Engineer: The target is a SET domain-containing protein-lysine N-methyltransferase from Verrucomicrobiota, possibly just one domain of it.

Target sequence: MKFPKGRGRSKLCEVRDSRIHGRGVYAKSSIRDSSRIIEYVGEKITKEESERRGNLQMERSQATGEAAVYIFTLDDQWDLDGGFEENMARLINHSCDPNCEAYNEHGRIWIWSIRNIEAGEELVFNYGFDLENYEDHPCRCGSPRCPGYMAAEEYWPELRQRLALKKTGGVP

Starting binder, a 64-residue minibinder: QNGEEVDENGRRRRVRPKSFIPIDVPEDADEEDERLVEALKAFLRELRRQGVLRDIIIYVRRRR

Predicted structure:
Amino acid sequence: MKFPKGRGRSKLCEVRDSRIHGRGVYAKSSIRDSSRIIEYVGEKITKEESERRGNLQMERSQATGEAAVYIFTLDDQWDLDGGFEENMARLINHSCDPNCEAYNEHGRIWIWSIRNIEAGEELVFNYGFDLENYEDHPCRCGSPRCPGYMAAEEYWPELRQRLALKKTGGVP
Amino acid sequence: QNGEEVDENGRRRRVRPKSFIPIDVPEDADEEDERLVEALKAFLRELRRQGVLRDIIIYVRRRR
Repeated sequence: MKFPKGRGRSKLCEVRDSRIHGRGVYAKSSIRDSSRIIEYVGEKITKEESERRGNLQMERSQATGEAAVYIFTLDDQWDLDGGFEENMARLINHSCDPNCEAYNEHGRIWIWSIRNIEAGEELVFNYGFDLENYEDHPCRCGSPRCPGYMAAEEYWPELRQRLALKKTGGVP
Repeated sequence: QNGEEVDENGRRRRVRPKSFIPIDVPEDADEEDERLVEALKAFLRELRRQGVLRDIIIYVRRRR
């Protein structure tokens, strides 16, 4: 068994078909603000191994149509590869209006609520992507404030400027 | 701004999944093109090492 039995599961949530994308993770009961919900379980790997595995995950994603890379930065020395079935949290989708955030707690990644979450609500966090290749990360989270792409909120003013320039010079 | 990456208790650091920076390589790339690709990979890896580019994976994407 790659990980201890039950690690990567939580009585607070379950997998369902998502309204956002593919499958998602949903609250089974209400979850209070600032609650630790589920571990993002994975293998701690070097930056070199991370690049190798990330490239393979991207190749598989492009071949299958599943748009997912399961690797997180842990710190300056390590990344965490969550591309395992035991890691239910890998199915948590992006939203521009998140109810969760991911944290590194002593080398383990945990998903925490950042507001009250009702039973039946999908768990979502902002993946926090940079703008370098935003066009590869379209977003359909449904939030009224969504800029149309998966990007950290701090970049939204610049992203909106780039999108405005494309409208004057580009094709939809 | 200050403390944006750290929770209210200071005990944990917010983390993010990695995204990609693709290097697009046309199907008819020649040896000079491939040398430029390798140079660009090295440059992007150096920017990542310096912390200028974080939370990224460099990916070579070959066109069909």

What is the site like?

Analyst: It spans the target's strands around Phe72 and Tyr103, a loop carrying Tyr127 and Phe129, and a helix bearing Met58, with acidic residues scattered throughout. All structures and outcomes here are computed, and none is measured.

Engineer: What does isoleucine in place of the binder's Arg13 do?

Analyst: Predicted binding is about the same, so the starting design remains the template, the best so far on which each variant builds. Either residue hydrogen-bonds to the target's Asn104 backbone to backbone, which probably makes the side chain secondary.

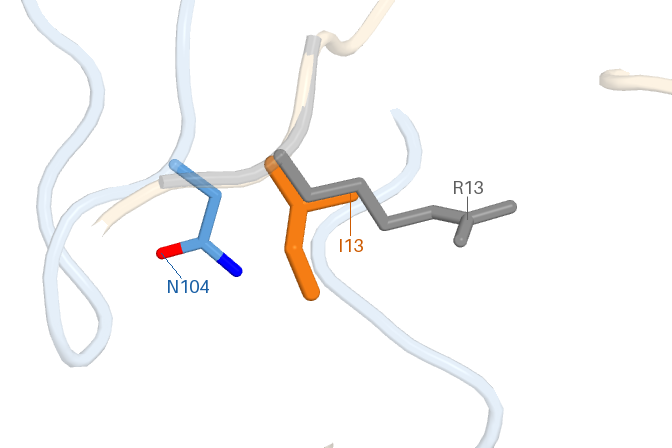
Isoleucine in place of Arg13 near target Asn104, with the old side chain gray, the new orange and target residues blue. Dashes in these pictures mark polar contacts in a single prediction; only those that persist from model to model count as bonds in the text.

Engineer: And valine in place of Lys18?

Analyst: Predicted binding is stronger, and this becomes the template. Valine keeps the backbone hydrogen bond to the target's Ile71 and contact with Phe72, but gives up the salt bridge to Asp79 and hydrogen bond to Thr73. Removing a positive charge near the target's Lys47 may compensate, though contacts also shift elsewhere.

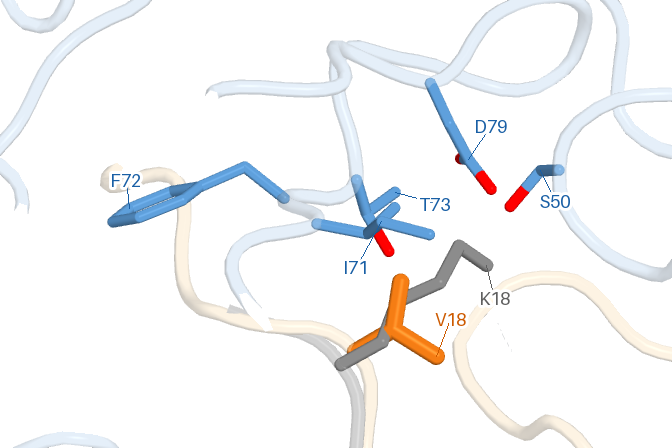
Valine in place of Lys18, with target Ile71, Phe72, Thr73 and Asp79.

Engineer: How about lysine in place of Arg14, with alanine in place of Val60?

Analyst: That variant is less likely to bind, by the model. Lysine preserves the salt bridge to the target's Glu101 and contact with Tyr103, while alanine loses valine's faint touch on Asn55 and Gln62. Neither mutation can be singled out.

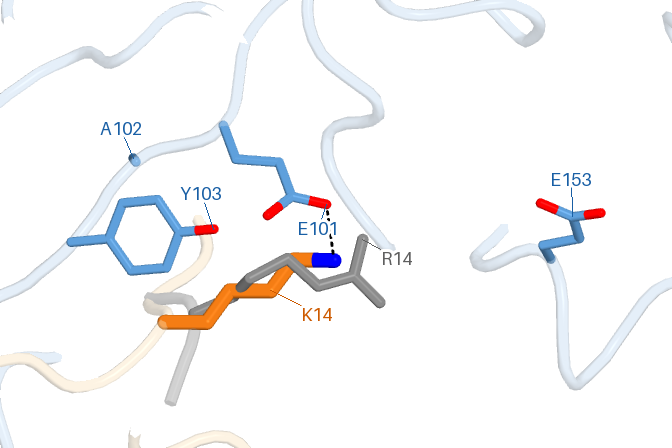
Lysine in place of Arg14, with target Glu101 and Tyr103.

Engineer: In the binder's helix, what of serine in place of Arg45 and glutamine in place of Arg49?

Analyst: The pair is predicted to be harmless, without improving on the template. Serine hydrogen-bonds to the target's Glu51, which arginine lay against, and glutamine retains contact with Glu48. These charges seem dispensable.

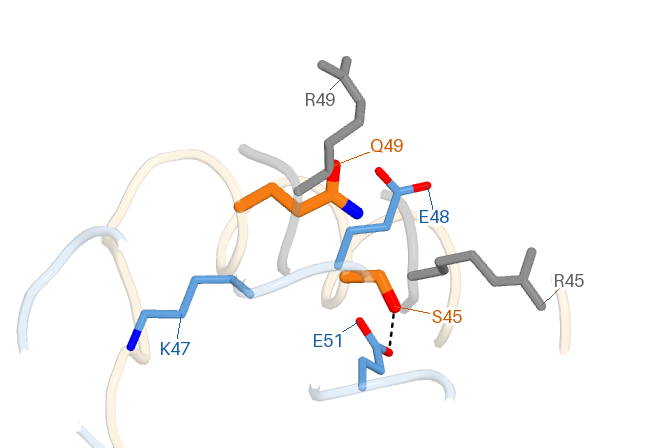
Serine in place of Arg45 and glutamine in place of Arg49, with target Glu48 and Glu51.

Engineer: What about valine in place of Ile56, on the binder's second strand?

Analyst: It is predicted to destabilize the complex. Both residues only graze the target's Asp130, so direct contacts don't explain it. The effect may be indirect, since the binder's Val18 loses contact with the target's Phe72, and its Ser19 loses a hydrogen bond to Asp130.

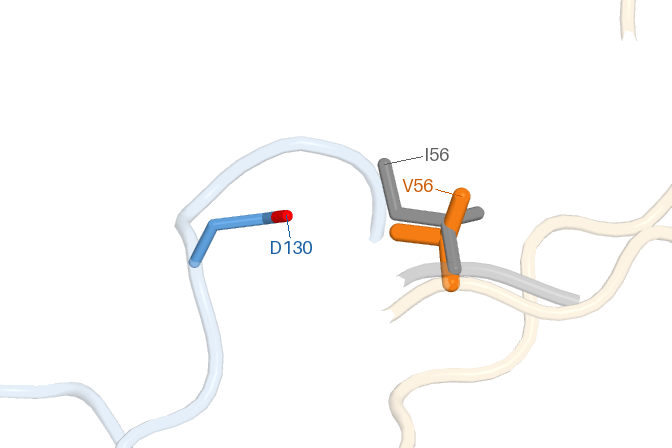
Valine in place of Ile56, with target Asp130.

Engineer: Back in the binder's loop, how does asparagine in place of Val15 fare?

Analyst: It is expected to be a weaker binder. Valine nestles among the target's Phe72, Ala102, Tyr103, Asn104 and Ile109. Asparagine adds hydrogen bonds to the backbone of Thr73, Leu74 and Asn104 but loses Phe72. A polar amide probably suits this largely hydrophobic pocket poorly.

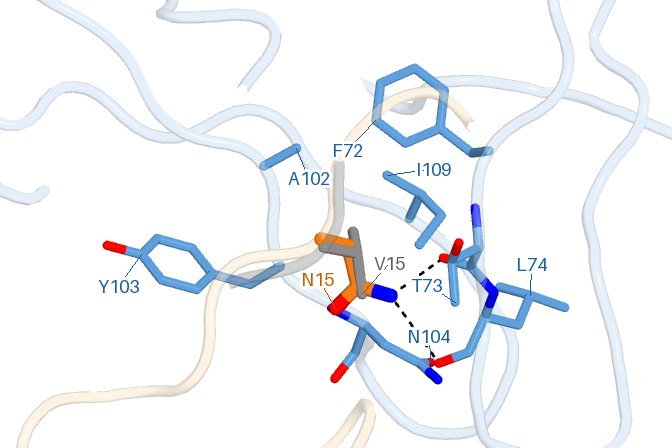
Asparagine in place of Val15, with target Phe72, Thr73, Leu74, Asn104 and Ile109.

Engineer: And glutamine in place of Arg49, together with histidine in place of Tyr59?

Analyst: Predicted binding is weaker. Histidine still touches the target's Met58 and adds a hydrogen bond to Asn55, while glutamine leaves Glu48 and just brushes Asp76. That glutamine is tolerated in the earlier pair, which casts suspicion on the smaller ring at 59 without isolating it.

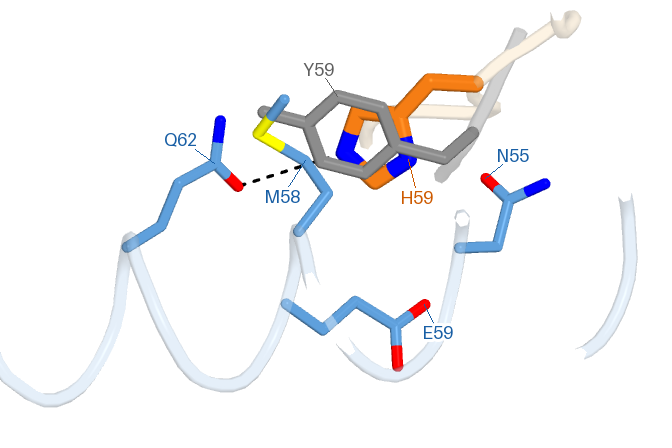
Histidine in place of Tyr59, with target Asn55 and Met58.

Engineer: What happens with leucine in place of Val15?

Analyst: This mutation is predicted to be harmful. Leucine touches the same target residues and keeps the backbone bond to Ala102, so the contacts offer little explanation. Taken with asparagine, it suggests the pocket wants valine's compact, beta-branched shape as well as its hydrophobicity.

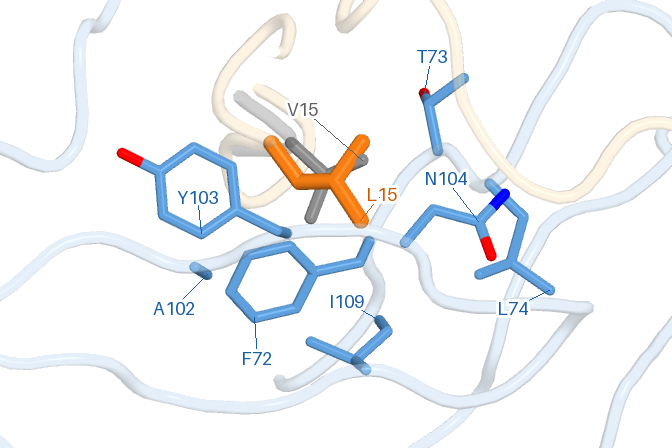
Leucine in place of Val15, with target Phe72, Ala102, Tyr103 and Ile109.

Engineer: On the binder's first strand, what of tyrosine in place of Phe20 and phenylalanine in place of Pro22?

Analyst: Together they are predicted to stabilize the complex, and both enter the template. Tyrosine stays against the target's Gly54 and Met58 and adds a hydrogen bond to Gly54's backbone. Where proline touched Asn133, phenylalanine reaches Met58 and Asp136, and its backbone hydrogen-bonds to Asp136. Covering more of the nonpolar methionine plausibly helps, but this variant cannot divide the credit.

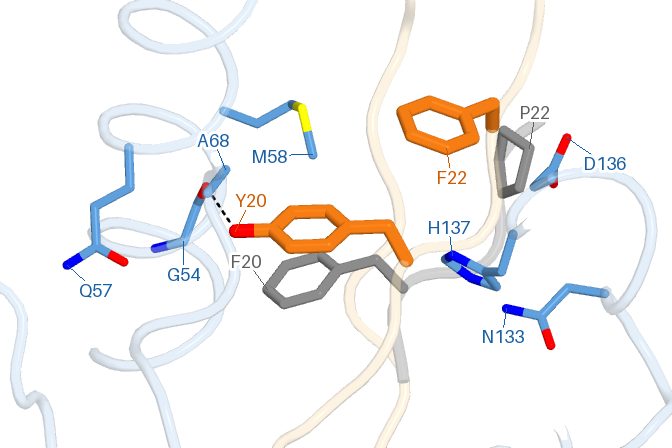
Tyrosine in place of Phe20 and phenylalanine in place of Pro22, with target Gly54, Met58, Asn133 and Asp136.

Engineer: How about histidine in place of Tyr20, with tyrosine in place of Ile58?

Analyst: That variant is far less likely to bind, by the model. Histidine gains a hydrogen bond to the target's Asn55 but loses the backbone bond to His137, and the binder's Phe22 loses its bond to Asp136. The new tyrosine hydrogen-bonds to Glu51. Either a more polar ring at 20 or extra bulk at 58 could be responsible.

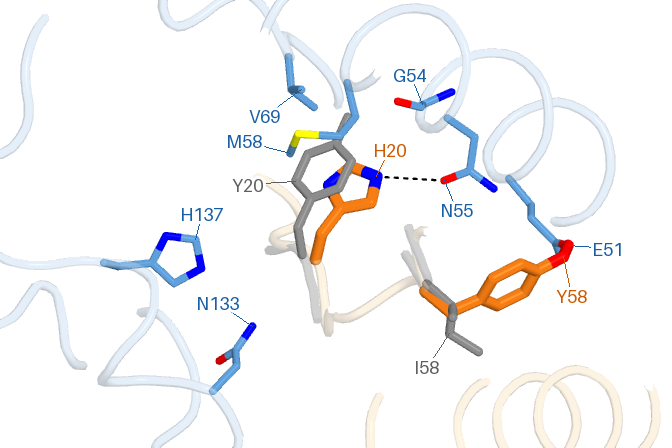
Histidine in place of Tyr20 and tyrosine in place of Ile58, with target Glu51, Asn55 and His137.

Engineer: What does glycine in place of Pro17 do?

Analyst: Predicted binding hardly changes, and the template keeps proline. Its ring sits among the target's Val69, Phe72, Phe125, Tyr127 and Phe129. Glycine forfeits those contacts but bonds to Tyr127 backbone to backbone, which may offset the loss.

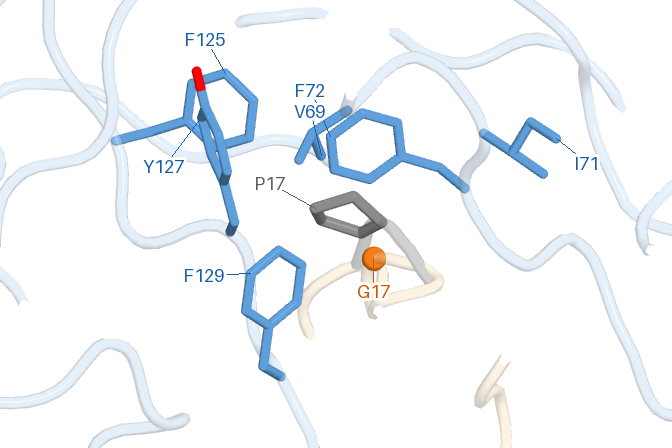
Glycine in place of Pro17, with target Val69, Phe72, Phe125, Tyr127 and Phe129.

Engineer: And arginine in place of Glu5, with phenylalanine in place of Pro17?

Analyst: This is expected to be a weaker binder. Arginine, unlike the glutamate, engages the target, at Asp33 and Tyr103. Phenylalanine extends proline's contacts to Tyr40, Tyr70 and Ile71, while the binder's Ser19 loses touch with the target's Asn133 and His137. The ring might displace its neighbors, but either mutation could be the cause.

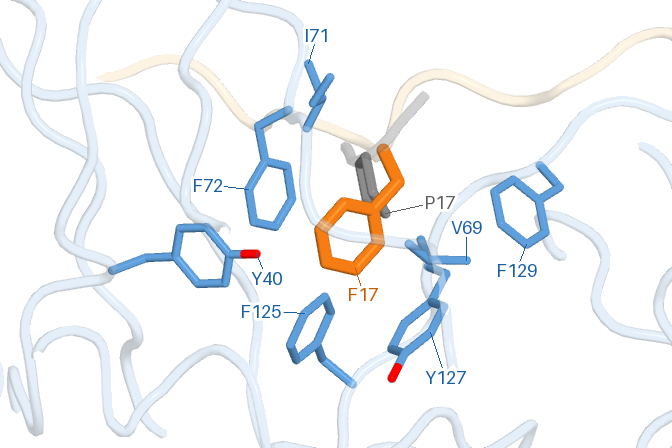
Phenylalanine in place of Pro17, with target Tyr40, Ile71, Phe72 and Tyr127.

Engineer: What about lysine in place of Val18?

Analyst: Predicted binding is stronger, so lysine returns to the template. It restores the salt bridge to the target's Asp79, though it again lies near Lys47. Since the opposite mutation is favored earlier, the preference may depend on the new residues at 20 and 22. The contacts don't settle it.

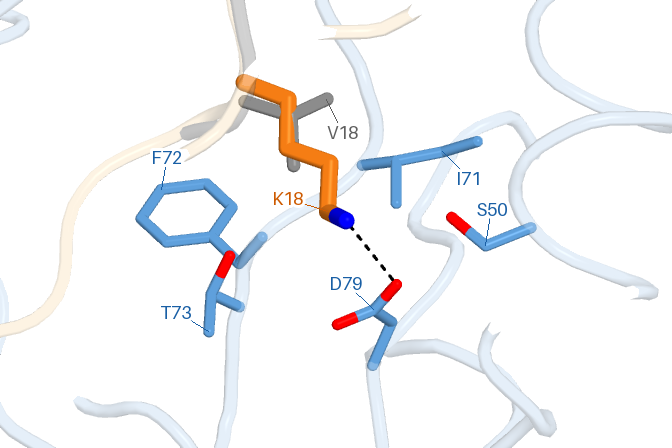
Lysine in place of Val18, with target Ile71 and Asp79.

Engineer: How does histidine in place of Arg16 fare?

Analyst: It is predicted to be harmless, and the template stands. The salt bridge to the target's Glu154 goes, but the backbone bond to Thr73 and contact with Gly128 persist, and histidine also touches Tyr127. The salt bridge appears replaceable.

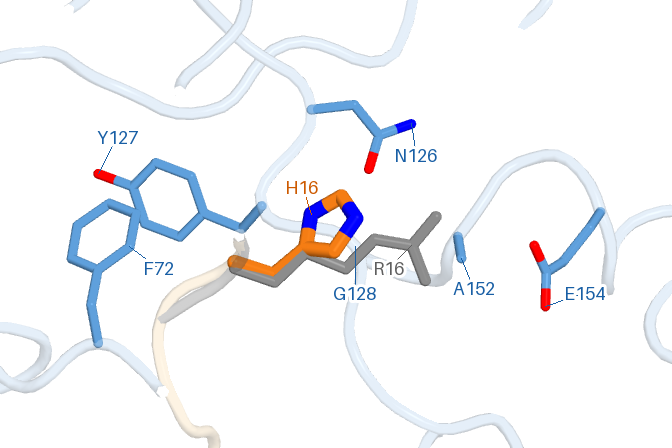
Histidine in place of Arg16, with target Tyr127, Gly128 and Glu154.

Engineer: And lysine in place of Arg12?

Analyst: The variant is about as likely to bind, by the model, so arginine stays. Both long, positive side chains lie against the target's Tyr103 and Trp112, and lysine also reaches Glu105. Either seems able to cover those rings.

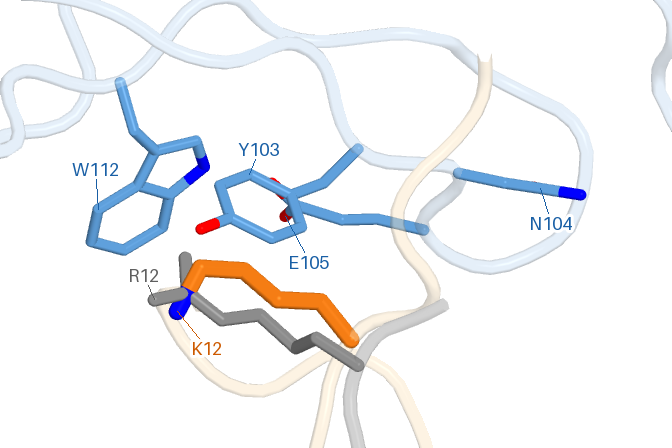
Lysine in place of Arg12, with target Tyr103, Glu105 and Trp112.

Engineer: What of phenylalanine in place of Tyr20?

Analyst: Predicted binding is essentially unchanged, and tyrosine is retained. The hydrogen bonds to the backbone of the target's Gly54 and Ala68 vanish, but the ring still touches both, along with Met58. The hydroxyl therefore looks optional, pointing to Phe22 as the source of the earlier paired gain.

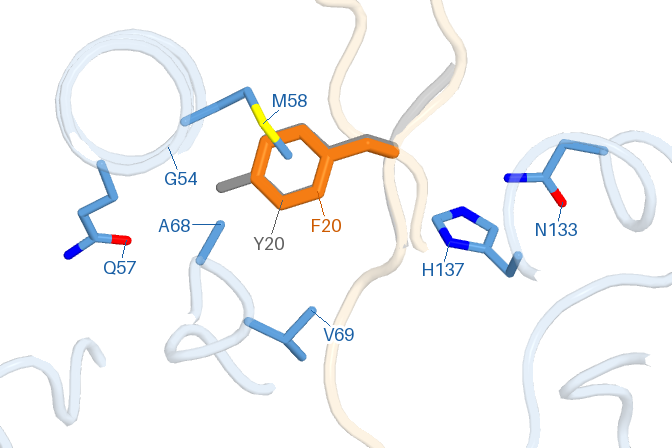
Phenylalanine in place of Tyr20, with target Gly54, Met58 and Ala68.

Engineer: Which design is best overall?

Analyst: The template with Lys18 restored. It differs from the start only by tyrosine in place of Phe20 and phenylalanine in place of Pro22, yet is expected to be a far stronger binder, with a confidently modelled interface.

Final sequence: QNGEEVDENGRRRRVRPKSYIFIDVPEDADEEDERLVEALKAFLRELRRQGVLRDIIIYVRRRR

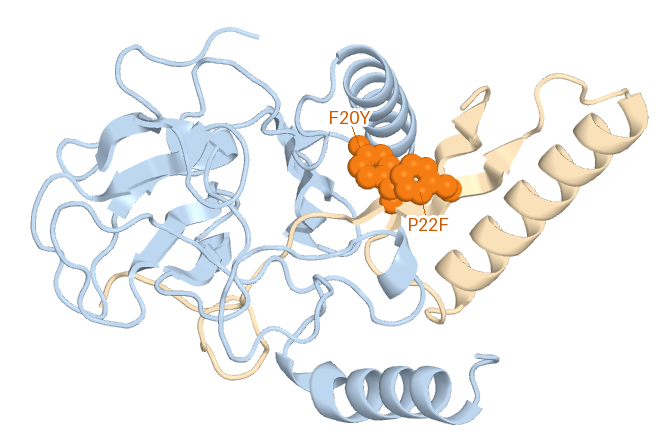
The final complex, with the target pale blue, the binder pale orange and side chains differing from the start as orange spheres.

Engineer: So what does this target want from a binder?

Analyst: The predictions favor an extended segment, binder positions 12 to 22, whose backbone hydrogen-bonds to the target's Asn104, Ala102, Thr73 and Ile71. They favor valine at 15 in the pocket by Phe72 and Ile109, phenylalanine or tyrosine at 20, and phenylalanine at 22 against Met58. With tyrosine at 20 and phenylalanine at 22, lysine is preferred at 18, facing Asp79, and isoleucine is worth keeping at 56. Positions 12, 13, 16, 45 and 49 tolerate the substitutions tried, and 17 accepts proline or glycine.

The predictions disfavor asparagine or leucine at 15 and valine at 56. Histidine at 20 or 59, tyrosine at 58, phenylalanine at 17, arginine at 5, lysine at 14 and alanine at 60 warrant caution, though each appears only in a pair. Extra hydrogen bonds alone do not ensure stronger predicted binding here, and side-chain fit seems to matter more.